Biochemist: The target is the chemotaxis protein CheY from Pontibacillus: MYSVMLVDDSKLTRSFLKDQLTNSNYHVIAEAADGLEAIELFRLHKPDVTVLDIMIPYYCGMSCLRKMLEIDPTSSIIMCSSIGQQYHIQQSLCLGAKDYIVKPQFNSLKTVLDNVISSI

The starting design is an 85-residue minibinder: SRIEEFFRVLLEKLPSFGVMLLGYLFMRENGTDEDEDIEMYREVAKELGFSSVEEMAESGRLFWNFLEGLSDEELDEHAEEVRSR

A model of the two together, with the target as the first chain:
């Protein structure tokens, strides 16, 4: 069973993502609605995978990505954002994100998680 | 229906979720009789990053099933949060 943290300011989005992981090999151990909360919970819970939105309050998701990889360079972080421009996707991957989900393409969530975990 | 009311809030506040759900409803209600809108949904699916209308509709079906599984109280809480955005 792998631990997942969800970072998104939308409770609807977090609830839907959790539903997609029901009866899977993943369990959600932490949720954050903003970037500061995300960093605190990341340090505390050390999730196996983090699903991270870019557009979040206080601390943008790109800054969270950078900071999380400073804390734990081995952590797997998947971006999940409405921003679908190739520039942002490539920047995330260059910073060390393992993959990128463009909202609302949530149907790929479990496959993306499986691929990322299998590549560790 | 309670989901229909939420759907209208989604179209206003989270349009990509609303449009994805529209794609599902379009395909479920049989777009085969009058398919004049099918090209519009293909364009929307491409814009949202789906490979096809069918893929968009599948994603919408998952979301619809999630909404159907909510209690009335849970659905009202989500609608209120989305409305406040």
């Amino acid at each position: 069973m792998y631990s997942v943290m969800l970072v998104d300011d939308s409770k609807l989005t977090r609830s839907f993502l959790k539903d997609q992981l029901t009866n899977s090999n993943y369990h959600v151990i932490a949720e954050a609605a903003d970037g500061l909360e995300a960093i605190e919970l990341f340090r505390l819970h050390k999730p196996d995978v983090t699903v991270l939105d870019i557009m979040i309050p206080y601390y943008c998701g790109m800054s969270c990505l950078r900071k999380m990889l400073e804390i734990d360079p081995t952590s797997s972080i998947i971006m999940c954002s409405s921003i679908g421009q190739q520039y942002h996707i490539q920047q995330s991957l260059c910073l060390g994100a393992k993959d990128y989900i463009v909202k609302p393409q949530f149907n790929s969530l479990k496959t993306v998680l499986d691929n990322v975990i299998s590549s560790i | 229906s309670r989901i229909e009311e939420f759907f209208r809030v989604l179209l206003e506040k989270l349009p990509s979720f609303g449009v994805m759900l529209l794609g599902y409803l379009f395909m479920r209600e049989n777009g085969t009789d009058e398919d004049e809108d099918i090209e519009m949904y293909r364009e929307v699916a491409k814009e949202l990053g789906f490979s096809s209308v069918e893929e968009m509709a599948e994603s919408g079906r998952l979301f619809w099933n999630f909404l159907e599984g909510l209690s009335d109280e849970e659905l009202d809480e989500h609608a209120e949060e989305v409305r406040s955005r």

Structural biologist: All structures and binding outcomes here are computed, not measured.

Biochemist: What is the expected effect of the binder substitutions L62K and E81R?

Structural biologist: L62, in helix 4, rests against target F16, Q20 and N107. E81, in helix 5, touches target K11 and hydrogen-bonds to its backbone. The pair is expected to diminish binding greatly, and no reliable pose emerges. Adding charge beside F16 or reversing it beside K11 could each be responsible.

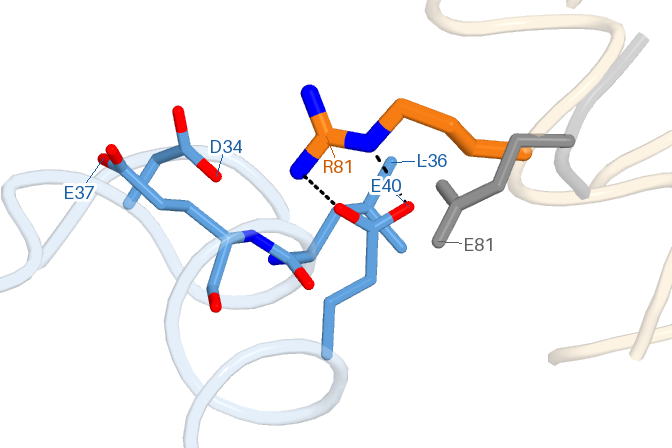
E81R, with the old binder overlaid on the new pose: old side chain gray, new one orange, and target D34, L36, E37 and E40 blue. Each close-up shows one of several predicted models, with close polar atoms joined by dashes; the text follows the consensus of the predictions, so the two can differ.

Biochemist: Is S59G predicted to make the starting design bind better?

Structural biologist: S59, in helix 4, hydrogen-bonds to the backbone of target P104 and touches N107. Yes, predicted binding goes up, and this candidate becomes the baseline. Glycine only grazes target F16 and N107. Binder E55 trades its hydrogen bond to N107 for a backbone one, and binder L48 loses its bond to target Q105. These contacts don't explain the gain.

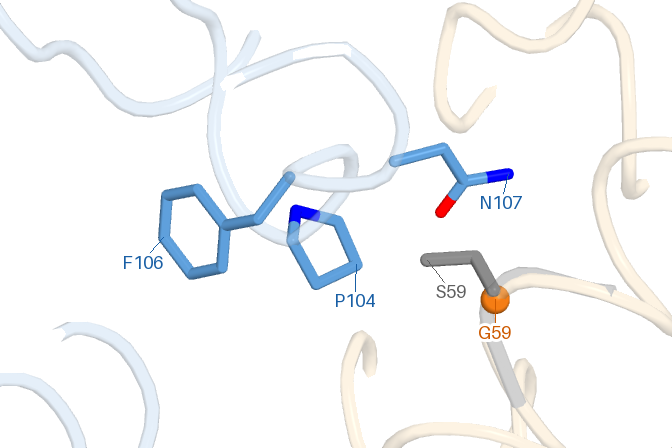
S59G beside target P104, F106 and N107.

Biochemist: Do F7L and F17Y improve modelled recognition of the target?

Structural biologist: F7, in helix 1, makes no lasting target contact, while F17, in helix 2, lies against target P104 and F106. Yes, modelled recognition improves, and both join the baseline. Y17 keeps those contacts and adds a hydrogen bond to target T13, although binder F66 loses touch with target L12. L7 stays out of contact. The new hydroxyl is the likelier cause, but neither substitution is tested alone.

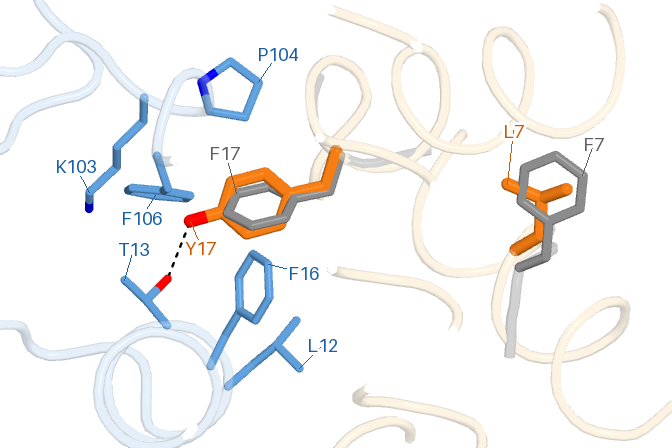
F17Y and F7L, with target L12, T13, F16, K103, P104 and F106.

Biochemist: Are D35S and N65D expected to make the binder stickier?

Structural biologist: Neither D35, in a loop, nor N65, in helix 4, consistently touches the target. No, predicted binding is about the same, so the baseline stands. The replacements don't engage the target either, which probably explains why moving a charge matters so little.

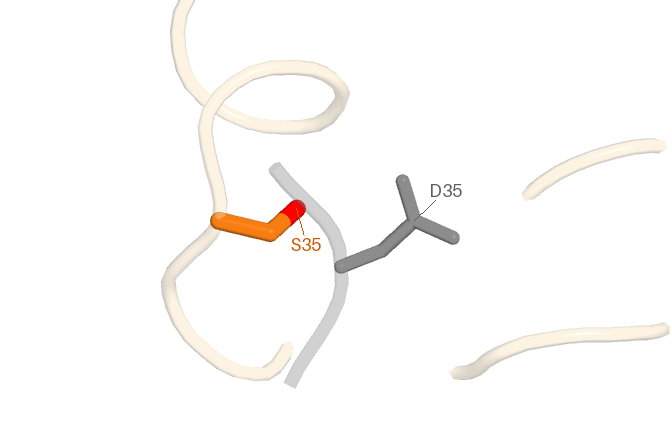
D35S, with the old binder overlaid on the new pose and no target residue near enough to draw.

Biochemist: I only have budget for predicted improvements. Does the reversion G59S qualify?

Structural biologist: G59 just brushes target F16 and N107. It doesn't qualify: computed binding is flat, and glycine stays. Serine regains its hydrogen bond to the backbone of target P104, and the original bonds from binder L48 and E55 return. Glycine's earlier advantage doesn't show in this background, so either small residue seems acceptable.

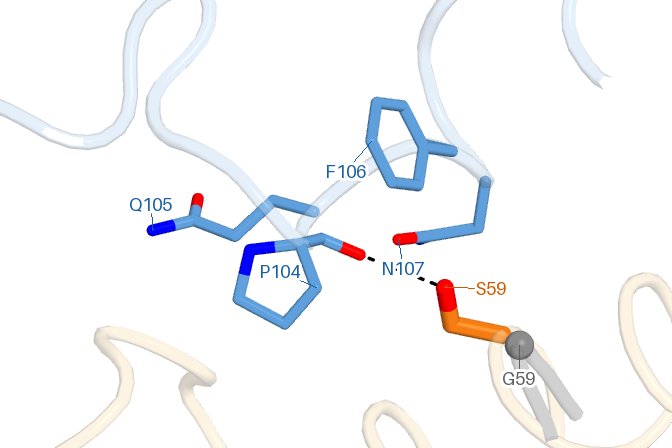
G59S beside target P104, Q105, F106 and N107.

Biochemist: What effect should I expect from G59S together with F63M?

Structural biologist: G59 makes only those glancing contacts, and F63, also in helix 4, presses on target L12 and F16. The pair is expected to enhance binding and becomes the baseline. M63 contacts target F16 and F106, while S59 hydrogen-bonds to the backbones of target P104 and F106. Since serine alone is neutral, methionine appears to make the difference, perhaps because its flexible chain fits between the aromatic rings and lets serine settle in.

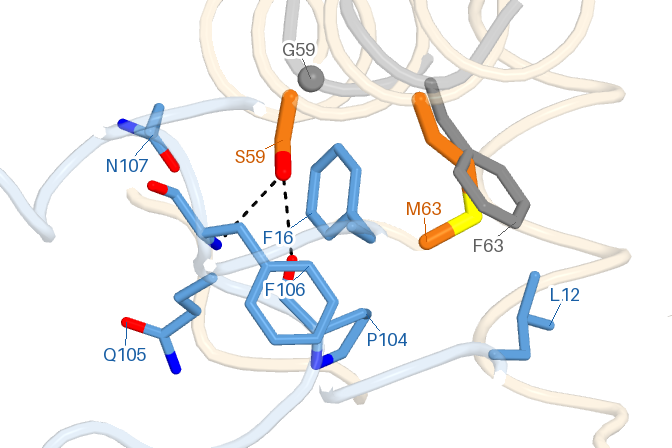
G59S and F63M, with target L12, F16 and P104 through N107.

Biochemist: Are M20Q and F50Y predicted to make it bind better?

Structural biologist: M20, in helix 2, touches target P104, and the binder's loop residue F50 covers target P104 and Q105. No, it is predicted to bind far worse, so neither is kept. Both replacements retain those contacts, and Y50 adds a hydrogen bond to the P104 backbone. However, binder E55 loses target N107, and binder S59 loses its bond to target F106. Extra polarity around the proline may unsettle this patch.

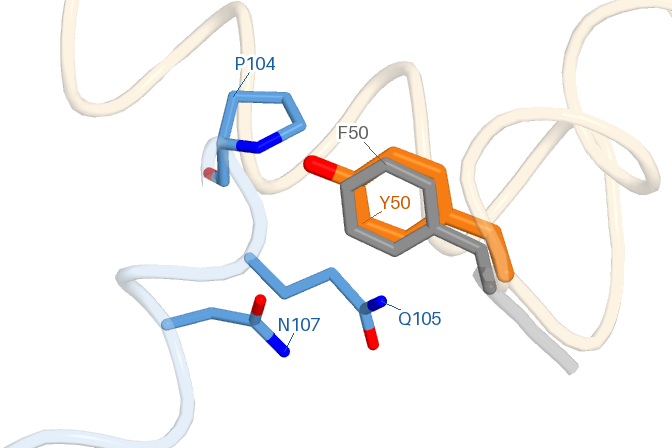
F50Y beside target P104, Q105 and N107.

Biochemist: Are D37N and E55D expected to confer improved recognition?

Structural biologist: D37, in helix 3, has no regular partner on the target. E55, in helix 4, touches and hydrogen-bonds to target N107. No, modelled recognition is essentially unaffected, and the baseline holds. N37 remains out of contact, and the shorter D55 scarcely reaches N107, suggesting that this hydrogen bond is worth little.

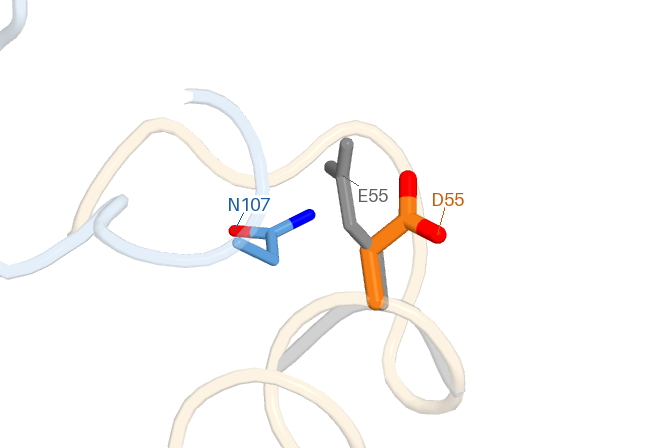
E55D beside target N107.

Biochemist: Is S59Y predicted to make the binder stickier?

Structural biologist: S59 bonds to the target backbone at P104 and F106 and sits against N107. No, this candidate is predicted to be far less sticky, and serine stays. Tyrosine spreads over target P104 through N107 without those hydrogen bonds, while binder E55 loses N107 and binder M63 loses F106. With glycine and serine both tolerated, bulk is the probable problem.

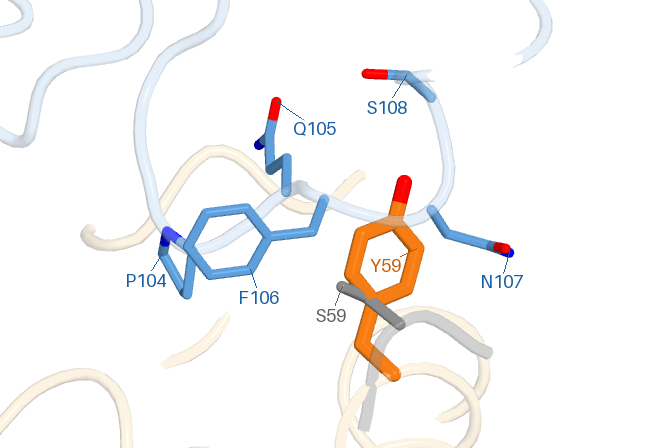
S59Y beside target P104 through S108.

Biochemist: Does E55D alone earn a place in my budget?

Structural biologist: E55 still has its packing and hydrogen bond with target N107. It doesn't: computed binding is flat, so glutamate remains. Aspartate again makes only marginal contact, supporting the idea that this interaction is dispensable.

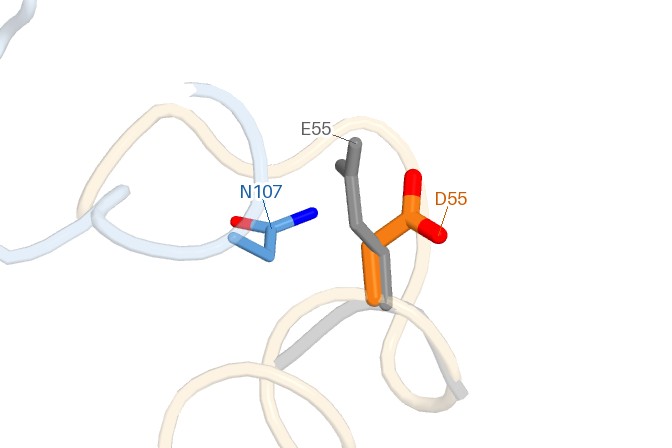
The single substitution E55D, with target N107.

Biochemist: What is the expected effect of L48N and F66D?

Structural biologist: L48, in helix 3, leans on target P104 and forms a backbone hydrogen bond with Q105. F66, in helix 4, lies across target S15, F16 and D19. Binding is expected to fall sharply, and the candidate is dropped. The binder can't be placed with confidence, so new contacts are unknown. Both substitutions remove hydrophobic surface, and D66 might also repel target D19.

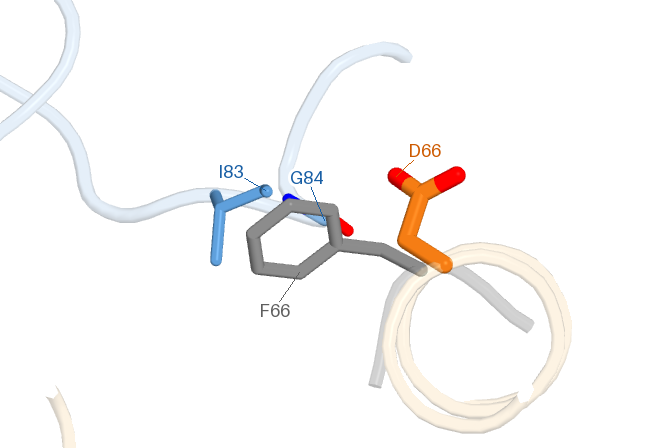
F66D, with the old binder overlaid on the new pose and target I83 and G84 drawn.

Biochemist: Is it expected to bind better with Y17Q and F50H?

Structural biologist: In the baseline, Y17 nestles among target L12, K103, P104 and F106 and bonds to T13, while F50 covers target P104 and Q105. No, predicted binding is much worse, and both are discarded. There is no dependable pose here either. Smaller, more polar side chains plausibly fail to enclose P104, though their separate effects are unknown.

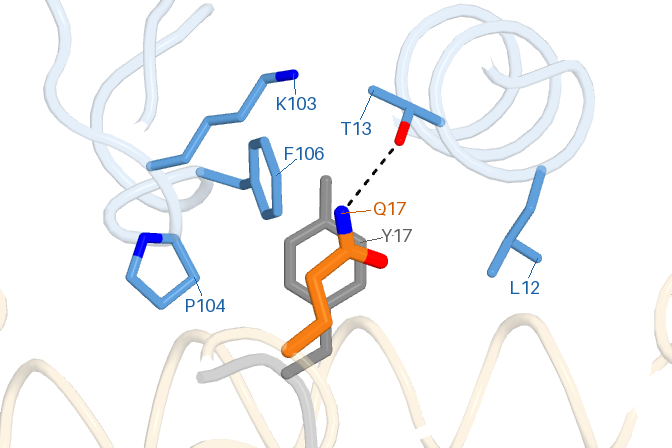
Y17Q, with target L12, T13, K103, P104 and F106.

Biochemist: Do M20V and H78I improve modelled recognition?

Structural biologist: M20 meets target P104, and H78, in helix 5, rests on target K11 and L12. No, modelled recognition worsens greatly, leaving the baseline unchanged. The replacements keep the same partners, but binder F6 loses target L12, and the bonds around target N107 rearrange. Both new residues are beta-branched, which may suit these helices poorly.

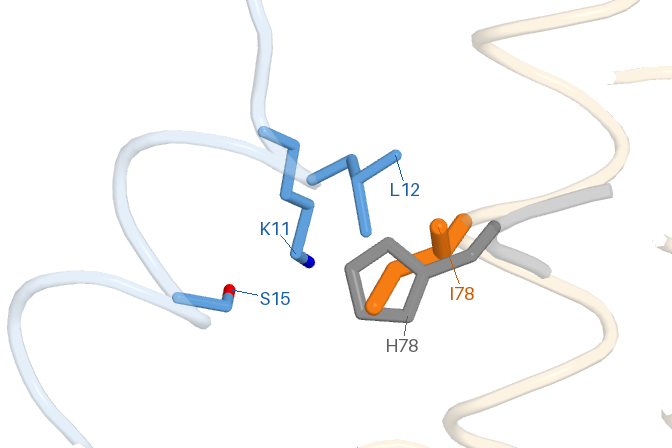
H78I beside target K11, L12 and S15.

Biochemist: Is H78I with E81N expected to make it stickier?

Structural biologist: H78 lies on target K11 and L12, while E81 now only skims target D9 through L12. No, it is predicted to be far less sticky, and neither carries forward. I78 keeps histidine's partners, and N81 touches K11 and bonds to its backbone. Elsewhere, binder S59 loses its bond to target P104, and binder E55 loses target N107. Isoleucine is suspect, appearing in both of these poor candidates, but isn't isolated.

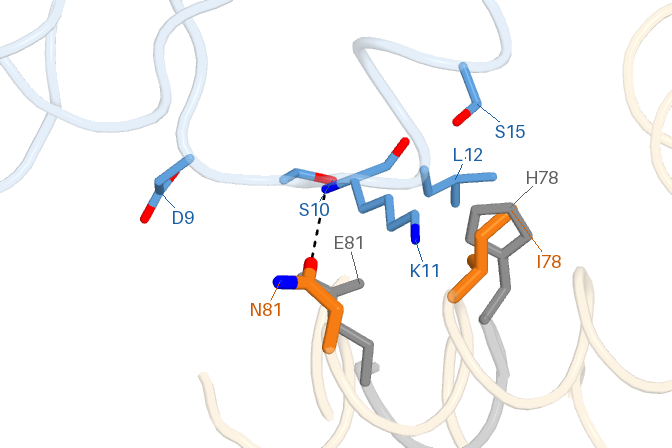
E81N and H78I, with target D9 through L12 and S15.

Biochemist: Do F50W and L67M qualify for my budget?

Structural biologist: F50 sits on target P104 and Q105, and L67, in helix 4, hardly reaches target L12. They don't: computed binding goes down, and the baseline stays. W50 keeps both partners, and M67 has no stable contact. Binder L48 loses its packing against P104, and binder S59 its bond there, so the larger ring may be crowding them.

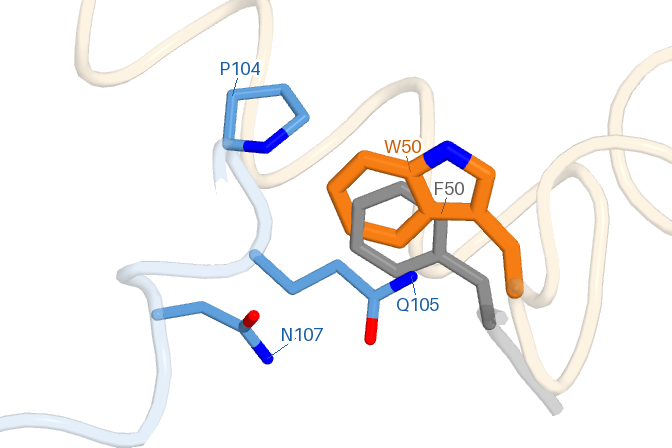
F50W beside target P104, Q105 and N107.

Biochemist: What is H78V expected to do?

Structural biologist: H78 contacts both target K11 and L12. The substitution is expected to diminish binding, so histidine stays. Valine keeps only L12, and binder S59 loses its bond to target F106. The isoleucine candidates retain K11 yet also fare poorly, so histidine's flat, polar ring may fit here better than a branched aliphatic chain.

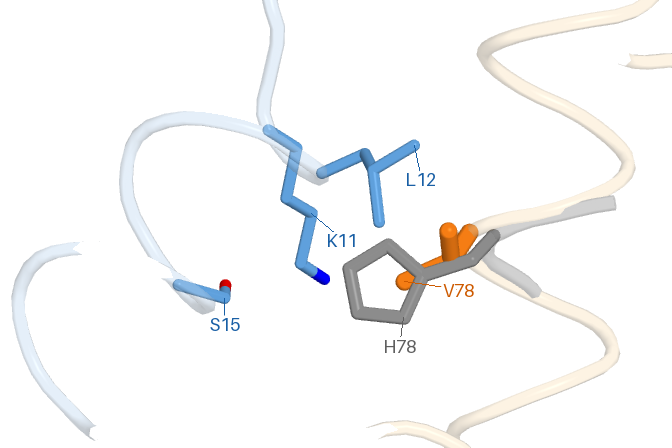
H78V beside target K11, L12 and S15.

Biochemist: Which design is best overall?

Structural biologist: The one carrying F7L, F17Y and F63M, with serine restored at 59. It has a confidently modelled interface and is predicted to bind far better than the start: SRIEEFLRVLLEKLPSYGVMLLGYLFMRENGTDEDEDIEMYREVAKELGFSSVEEMAESGRLMWNFLEGLSDEELDEHAEEVRSR

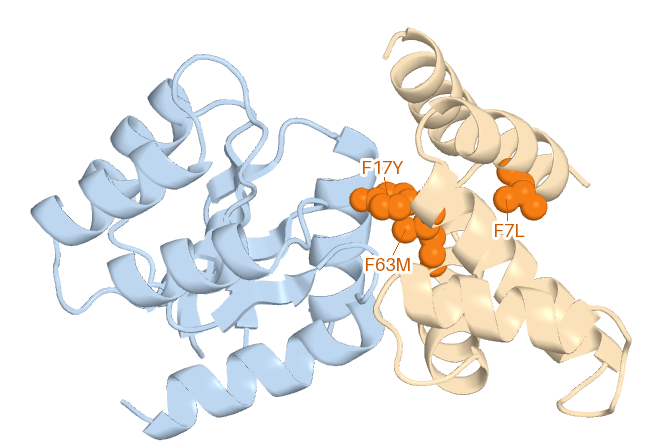
The final complex, with the target pale blue, the binder pale orange and side chains that differ from the start as orange spheres.

Biochemist: What does this target want from a binder?

Structural biologist: The predictions favor a largely hydrophobic cradle for target P104, formed by binder Y17, M20, L48 and F50, with the tyrosine also bonding to target T13. Binder L62, M63 and F66 supply nonpolar cover for target F16, and the methionine also reaches target F106. Binder position 59 does best small, and position 78 as histidine against target K11 and L12. Binder positions 35, 37, 55 and 65 tolerate the polar swaps tried.

The predictions disfavor bulk at 59 and beta-branching at 78. From paired substitutions only, they also argue against charge at 62 or 66, more polar residues at 20 or 48, glutamine at 17, and replacing F50 with a larger or more polar ring.